# Substitutions in a nanobody directed at an Actinomycetaceae toxin

The target is the toxin component of a toxin-antitoxin system from Actinomycetaceae, or possibly one domain of it: MRFEFTDSADKHGIPHADAEYAVMHHVDYEILHPRRPGEQSFMFVGLPHALARRYLEVGVAVDGRGRRIVFHAMEVTDLYRHLLPPTDQ

The starting binder is a nanobody (VHH), numbered sequentially rather than by an antibody scheme: EVQLVESGGGVVQPGGSLRLSCAASGFNINDYIMSWVRQAPGKGPEWVSWIIVKIGLAFYADSVKGRFTISRDNSKNTLYLQMNSLRPEDTALYYCATDGPGGRGIDSSSQGTLVTVSS

Here is the predicted structure of the unmutated complex.
């Protein structure tokens, strides 16, 4: 398993493989405020697969042991639309 | 067959620098997340750094931020770790790891490269 997933990451029904693809092939990302000391957190925006037309936003935390934890995955919202290519905003 | 071969370790004085290499074969590192992990004598493994190779986005343990830099050369299918301002606590066996073919398991076939920081 390349990423671990929290219950909150499953809330919007995004398949794990789709979230992983979006992170690995993201079009942009934003650094988030750390949730805990020693964690690094990111919001990635990317497509769930090569033929997709809808972008995902995927929140990933890296903990102090280097574990990659997806804590959020859903279709991109207005909050992160600025990360999309200009033509897709 | 997937293979990772580390090199570049050695003995260095505190404050010195070393550059580690990890030559990969059997897969294209550009498709994966690659990592450096170290294990000091008598301790468990400690994550050092990882990189989303395709885009060059790197992450670091707090203990090495500002001193170590992970990088890659895709044309050589090789991962690097530049280590500056070395300290005695950086003494460890260093190995690279991947989430490559075969899934989540880090292939333990790599031998690592020893870094000793001592006067």
């Amino acid at each position: 398993m390349r990423f671990e997933f929290t219950d909150s990451a499953d809330k919007h029904g995004i398949p794990h493989a789709d979230a992983e693809y979006a992170v690995m092939h993201h079009v942009d990302y934003e650094i988030l405020h750390p949730r805990r000391p020693g964690e690094q957190s990111f919001m990635f925006v990317g497509l769930p697969h090569a033929l997709a037309r809808r972008y995902l936003e995927v929140g990933v935390a890296v903990d102090g042991r280097g574990r990659r934890i997806v804590f959020h995955a859903m279709e991109v919202t207005d909050l992160y639309r600025h990360l999309l290519p200009p033509t897709d905003q | 067959e997937v293979q990772l071969v580390e090199s570049g370790g050695g003995v260095v004085q505190p404050g010195g620098s070393l550059r580690l290499s990890c030559a990969a074969s059997g897969f294209n590192i550009n498709d994966y997340i690659m990592s450096w992990v170290r294990q000091a004598p008598g301790k468990g493994p400690e994550w050092v750094s990882w990189i989303i190779v395709k885009i060059g986005l790197a992450f670091y343990a707090d203990s090495v931020k500002g001193r170590f830099t992970i990088s890659r050369d895709n044309s050589k299918n090789t991962l690097y770790l530049q280590m500056n301002s070395l300290r005695p606590e950086d003494t460890a066996l260093y190995y690279c790891a991947t989430d490559g073919p075969g899934g989540r398991g880090i292939d333990s076939s790599s031998q690592g490269t020893l870094v000793t920081v001592s006067s």

All structures and outcomes described here are computed predictions, and none has been tested by experiment.

1. The substitution I55->T falls in the binder's second complementarity-determining region (CDR2), where isoleucine rests against H26, a loop residue of the target. The mutant ranks far higher than the starting design and becomes the running best. Threonine keeps that contact and adds a hydrogen bond to the histidine. Both side chains branch at the beta carbon, so the gain probably comes from offering the imidazole ring a polar partner of similar shape.

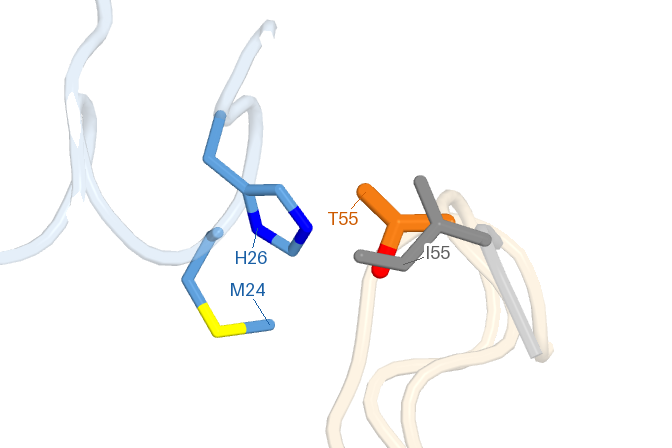
Binder substitution I55->T, with the old side chain in gray, the new one in orange and target residues M24 and H26 in blue. Throughout, dashed lines are the polar contacts of just the one model drawn; a bond that most other predictions lack is treated as absent in the text.

2. K54->T shortens the neighboring CDR2 residue, a lysine that lies against the target's helical H25. The change is predicted to destabilize the complex, and lysine stays. Threonine forms a hydrogen bond to the backbone of target M24 but no longer reaches H25. In this background, the new bond apparently does not repay the loss of the longer side chain.

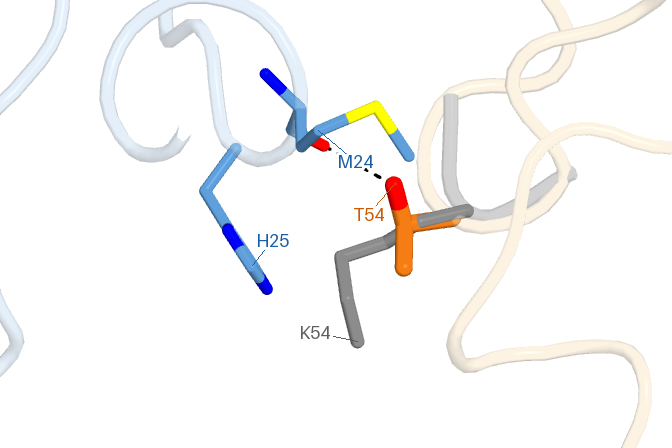
Binder substitution K54->T beside target M24 and H25.

3. T55->L replaces the threonine that touches target H26 and hydrogen-bonds to it. This is expected to reduce affinity sharply, so threonine is kept. Leucine still meets H26 but cannot form the bond. The interface also shifts: binder W47, F59 and Y60 gain contacts, while binder W50 loses its bond to the backbone of target G66, and binder K54 and L57 leave target H25 and F44, respectively. The missing hydroxyl is the likely cause, perhaps aggravated by extra bulk.

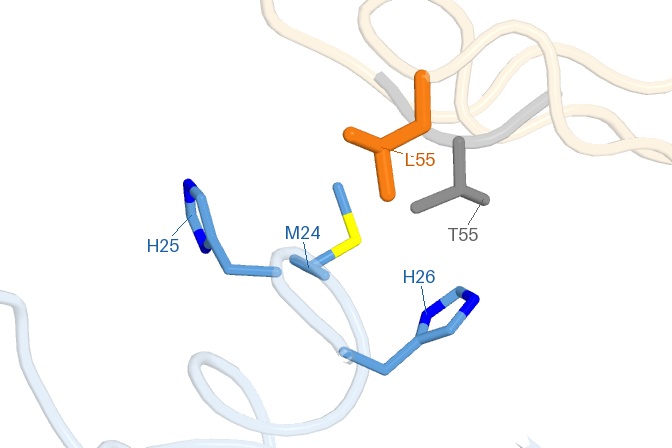
Binder substitution T55->L with target M24, H25 and H26.

4. L57->H alters the end of CDR2, where leucine lies among the rings of target H26, Y29 and F44. The mutant ranks far below the running best and is set aside. Histidine keeps H26 and Y29, even hydrogen-bonding to the former, but loses F44. Other contacts rearrange, and binder W50 again loses its bond to target G66. A rigid polar ring seems a poor means of spanning this aromatic patch.

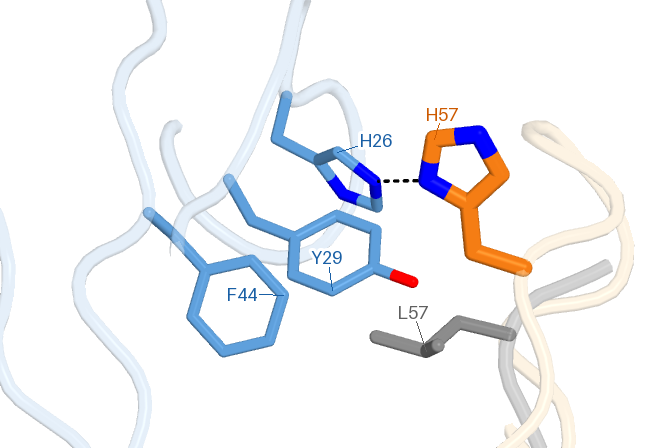
Binder substitution L57->H with target H26, Y29 and F44.

5. K54->R exchanges the lysine lying against target H25 for another long, positively charged residue. The substitution is predicted to boost binding and joins I55->T in the running best. Arginine preserves the contact with H25 and adds a hydrogen bond to it. Since the charge is unchanged, the benefit plausibly comes from the reach and bonding geometry of the guanidinium group.

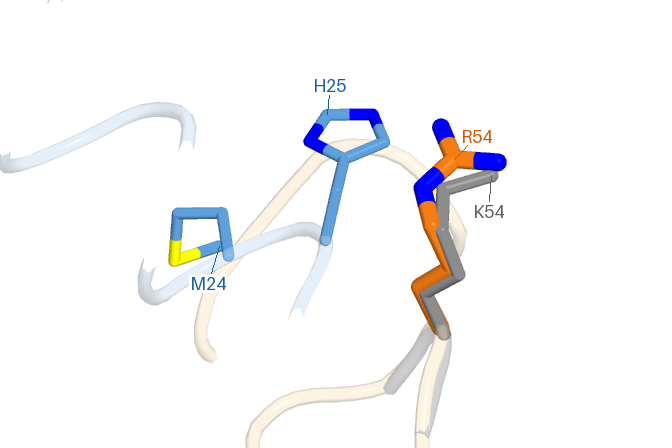
Binder substitution K54->R beside target M24 and H25.

6. P101->G removes a CDR3 proline that has no persistent contact with the target. It is expected to hurt and is not carried forward. Glycine only grazes target M24, but binder D99 moves its salt bridge from target R2 to target R68, and the backbone of binder D31 loses its hydrogen bond to R2. New contacts with target M1 and F3 apparently do not compensate. Proline may act indirectly, restraining the loop so that D99 faces R2.

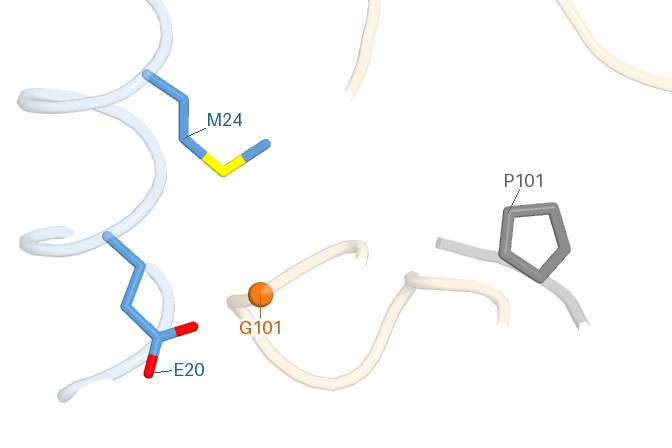
Binder substitution P101->G near target E20 and M24, with the old binder laid onto the new pose.

7. V53->A trims a CDR2 valine that makes no lasting contact with the target. Predicted binding is essentially unchanged, and the running best keeps valine. Alanine likewise stays clear of the target, although binder W50 gains a contact with target G66. The side chain at position 53 seems to contribute little to recognition.

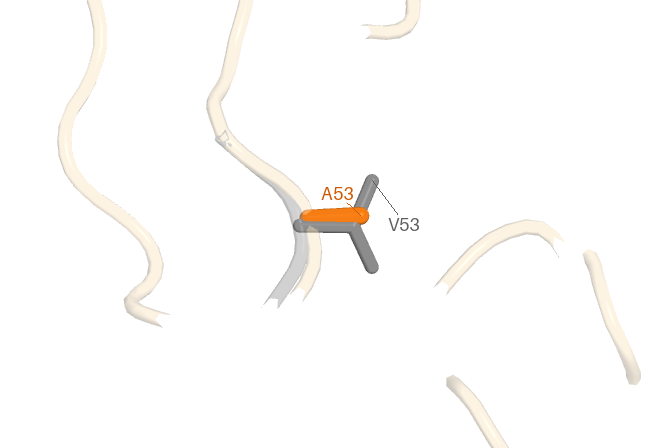
Binder substitution V53->A, with no target residue close enough to be drawn.

8. L57->I puts an isomer in place of the leucine that touches target H26, Y29 and F44. The mutant ranks lower, and leucine remains. Isoleucine holds H26 and Y29 but, like histidine, misses F44. With size and hydrophobicity nearly constant, shape is the probable explanation: branching nearer the backbone leaves less bulk at the tip, where it would meet that strand residue.

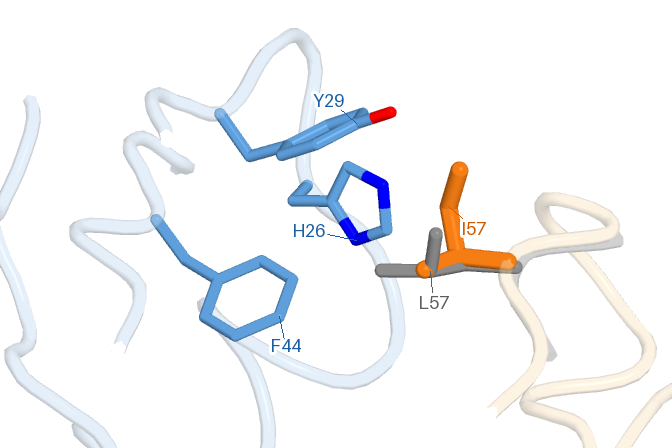
Binder substitution L57->I with target H26, Y29 and F44.

9. T55->V puts a methyl group in place of the hydroxyl on the threonine bonded to target H26. The change is predicted to destabilize the complex greatly and is dropped. Valine touches H26 without a hydrogen bond. Elsewhere, binder I33 and Y60 gain contacts and binder F59 loses target V62. Because valine closely matches threonine in shape, this comparison points most clearly to the hydroxyl as the feature that matters.

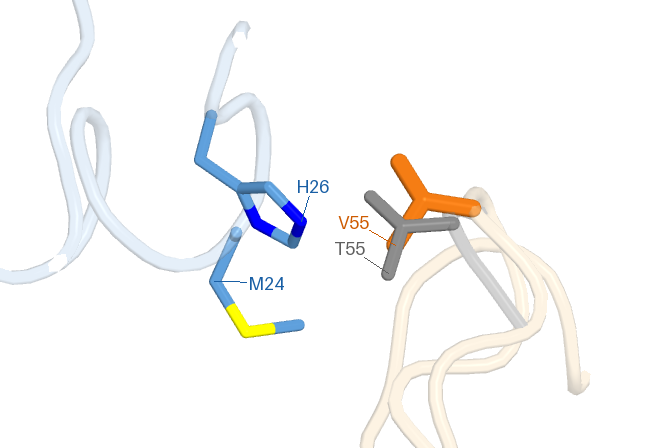
Binder substitution T55->V beside target M24 and H26.

10. R54->N substitutes a short, neutral amide for the arginine that touches and hydrogen-bonds to target H25. It is predicted to diminish binding, so arginine stays. Asparagine behaves as threonine does in mutant 2, bonding to the backbone of target M24 and giving up H25. In this background too, the shorter reach appears to be a disadvantage.

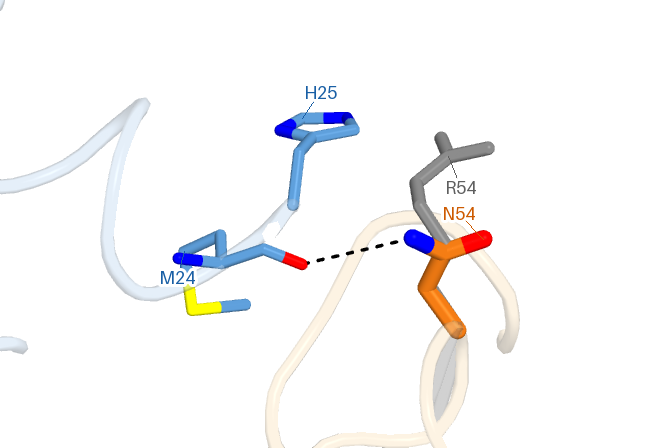
Binder substitution R54->N beside target M24 and H25.

11. F59->I lies on the strand following CDR2, where phenylalanine contacts the target's strand residues F42 and V62. The substitution is expected to enhance affinity, and the running best becomes I55->T/K54->R/F59->I. Isoleucine retains only F42, but other contacts appear: binder W47 with target G64, binder W50 with target G66, and binder T55 with target H25. A smaller hydrophobic side chain may let the surrounding surfaces settle closer together.

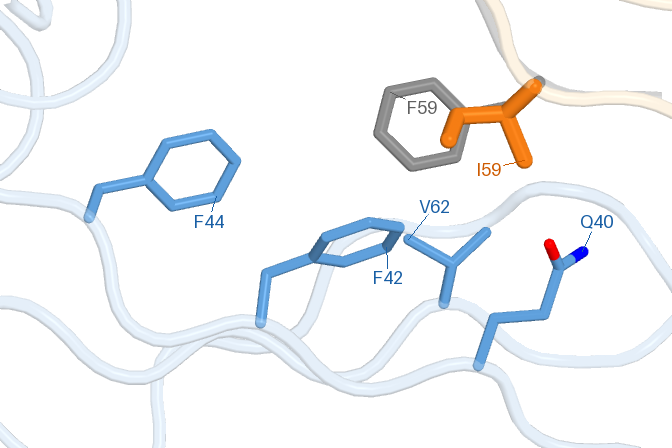
Binder substitution F59->I with target Q40, F42, F44 and V62.

12. R54->T removes the arginine bonded to target H25, now in a binder carrying I59. The mutant ranks about level with the running best, which keeps arginine. Threonine merely brushes target M24 and H25, while binder K65 gains a hydrogen bond to target Q40. That bond may offset the loss, or the altered interface may depend less on position 54. The contrast with mutant 2 suggests that the cost of a short side chain here depends on the rest of the binder.

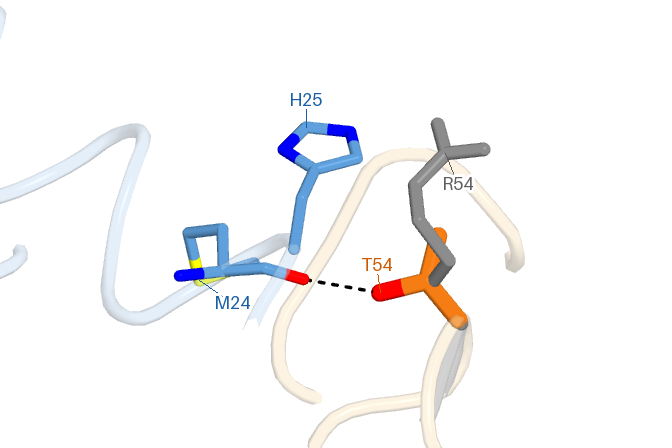
Binder substitution R54->T beside target M24 and H25.

13. D99->L changes the start of CDR3, where aspartate lies against the target's loop residue R2 and forms a salt bridge with it. A large loss of affinity is predicted, and aspartate is retained. Leucine still touches R2 but has no charge to pair with it. Contact alone is apparently a poor replacement for a carboxylate beside this arginine.

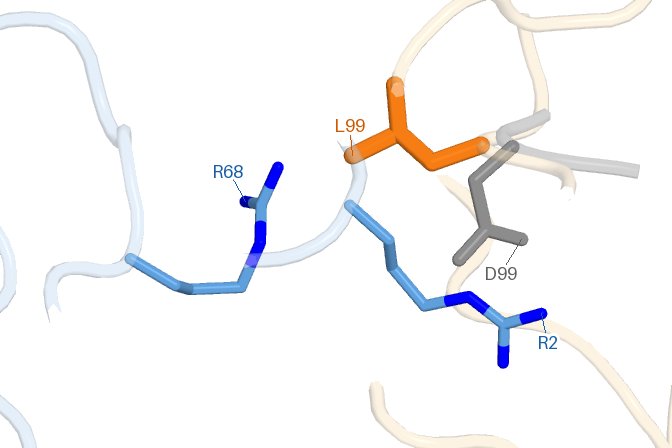
Binder substitution D99->L with target R2 and R68.

14. D99->R reverses the charge of the same aspartate, the salt-bridge partner of target R2. This mutant ranks far lower and is discarded. The binder is modelled in a different pose, with its new arginine paired to target D28. Repulsion from R2 probably disfavors the original arrangement, and the new salt bridge does not appear to make up for leaving it.

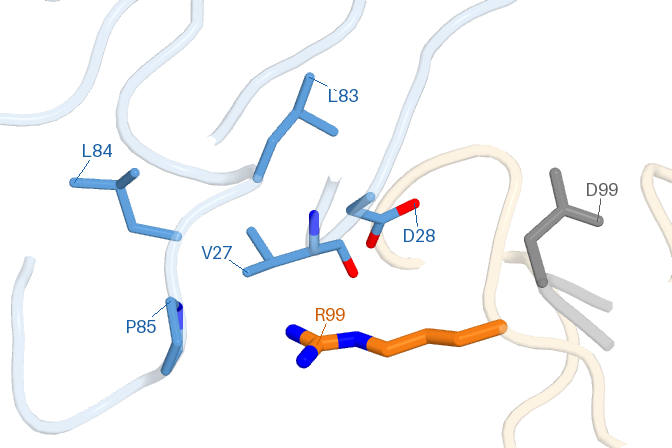
Binder substitution D99->R with target V27, D28, L83, L84 and P85, the old binder laid onto the new pose.

15. N28->T alters a CDR1 asparagine that has no regular partner on the target. It is expected neither to help nor to hurt, and the running best is unchanged. Threonine finds no steady partner either, as might be anticipated for an exchange of small polar residues outside the contact surface.

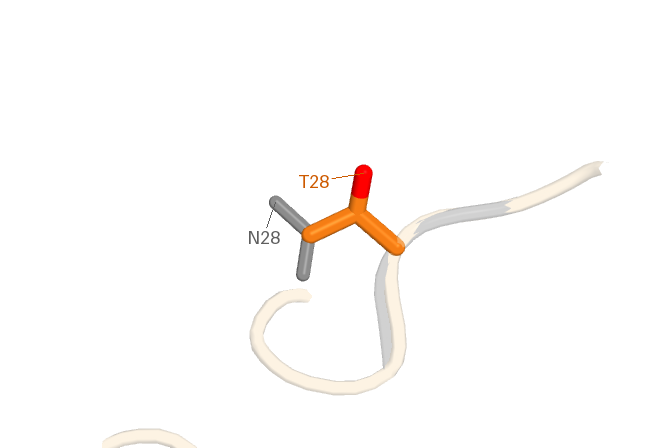
Binder substitution N28->T, with no target residue near enough to be drawn.

16. N30->S shortens another CDR1 asparagine, also without sustained target contact. The predicted stability of the complex stays about the same, and the substitution is not adopted. Serine does not engage the target. Although the backbone of neighboring binder D31 bonds to target R2, that interaction seems to need no help from the amide at position 30.

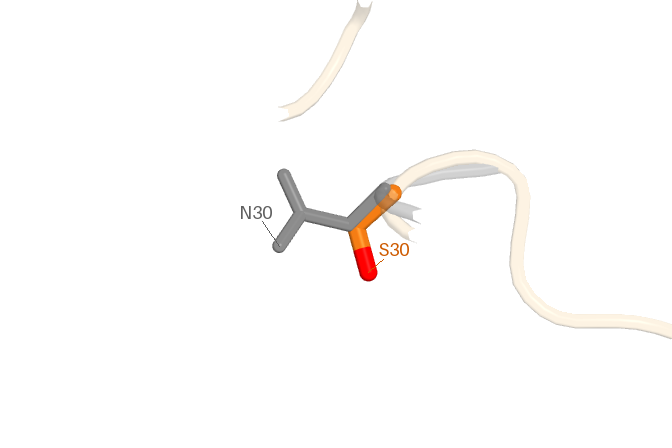
Binder substitution N30->S, with no target residue close enough to be shown.

17. I33->V takes a carbon from the CDR1 isoleucine that sits against target M24 and R68. The mutant ranks alongside the running best, and isoleucine stays. Valine touches the same residues, which suggests that the smaller beta-branched side chain already supplies the useful hydrophobic surface.

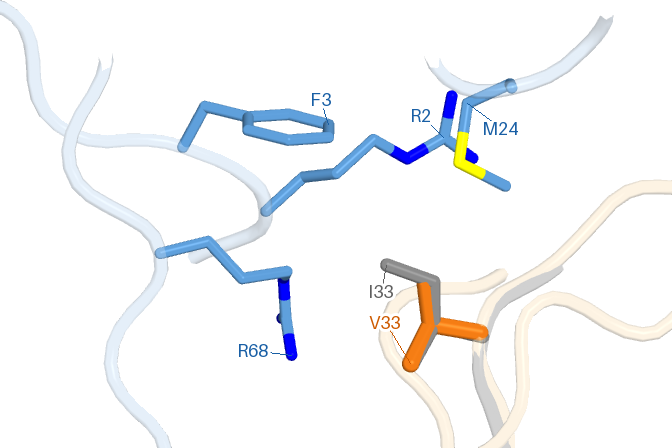
Binder substitution I33->V with target R2, F3, M24 and R68.

18. L57->K introduces a charged residue where leucine meets target H26, Y29 and F44. Little change in affinity is expected, and leucine is kept. Lysine preserves all these contacts and also reaches target F42. Its flexible hydrocarbon stem can probably stand in for leucine along the aromatic rings. Among the residues tried here, those that reach F44 rank above those that miss it.

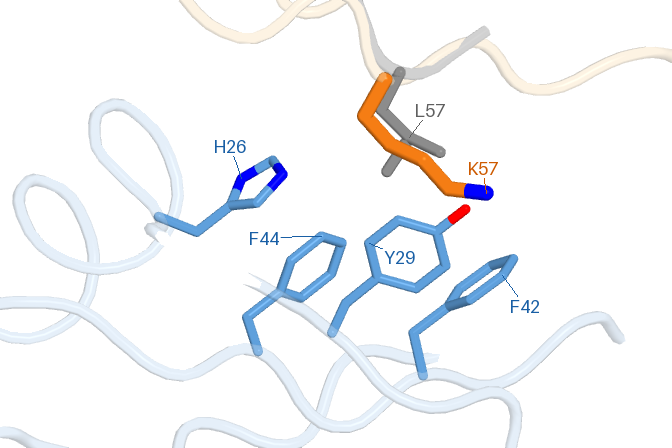
Binder substitution L57->K with target H26, Y29, F42 and F44.

19. R54->E places a negative charge where arginine touches and hydrogen-bonds to target H25. The ranking hardly moves, and the running best keeps arginine. Glutamate reproduces both the contact and the hydrogen bond. Histidine can either donate or accept such a bond, which may explain why long polar side chains of opposite charge serve about equally well.

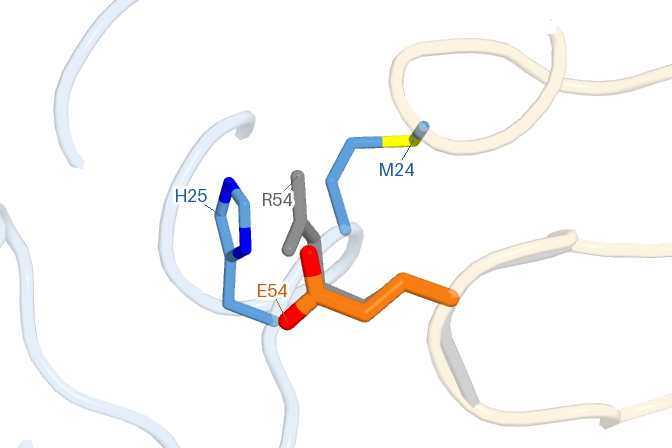
Binder substitution R54->E beside target M24 and H25.

The best design overall carries I55->T/K54->R/F59->I. It ranks far higher than the starting nanobody, and its interface is predicted with confidence.

Its sequence is: EVQLVESGGGVVQPGGSLRLSCAASGFNINDYIMSWVRQAPGKGPEWVSWIIVRTGLAIYADSVKGRFTISRDNSKNTLYLQMNSLRPEDTALYYCATDGPGGRGIDSSSQGTLVTVSS

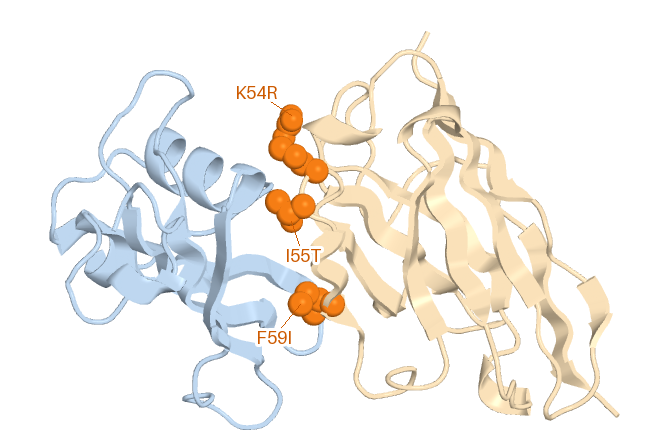
The whole final complex, with the target in pale blue, the binder in pale orange and the side chains that differ from the start as orange spheres.

The predictions favor a binder that gives specific polar partners to target H26 and R2. At binder position 55 they favor threonine, whose hydroxyl can bond to H26, and at position 99 aspartate, whose charge complements R2. Binder P101 may support that salt bridge by restraining CDR3. Position 54 is more permissive: a long polar residue of either charge can engage target H25, and threonine is tolerated in the background containing I59.

Nonpolar contacts appear to depend on fit more than size. Binder position 57 does best with leucine or lysine, which reach target F44 as well as H26 and Y29. Position 59 favors isoleucine over phenylalanine against target F42, and position 33 accepts isoleucine or valine against target M24 and R68. Binder W47 and W50 cover the target's stretch from V62 to R68, binder I52 meets target M24, and the backbones of binder D31 and Y60 bond to target R2 and Q40, respectively, although no substitution tests these residues. The modest changes tried at binder positions 28, 30 and 53 make little predicted difference.

The predictions argue most strongly against a purely hydrophobic residue at binder position 55, loss or reversal of the charge at 99, and histidine at 57. They also disfavor isoleucine at 57, glycine at 101 and, in the backgrounds containing F59, short side chains at 54. On this target, they favor a new hydrogen bond when it is added without giving up the contacts already in place.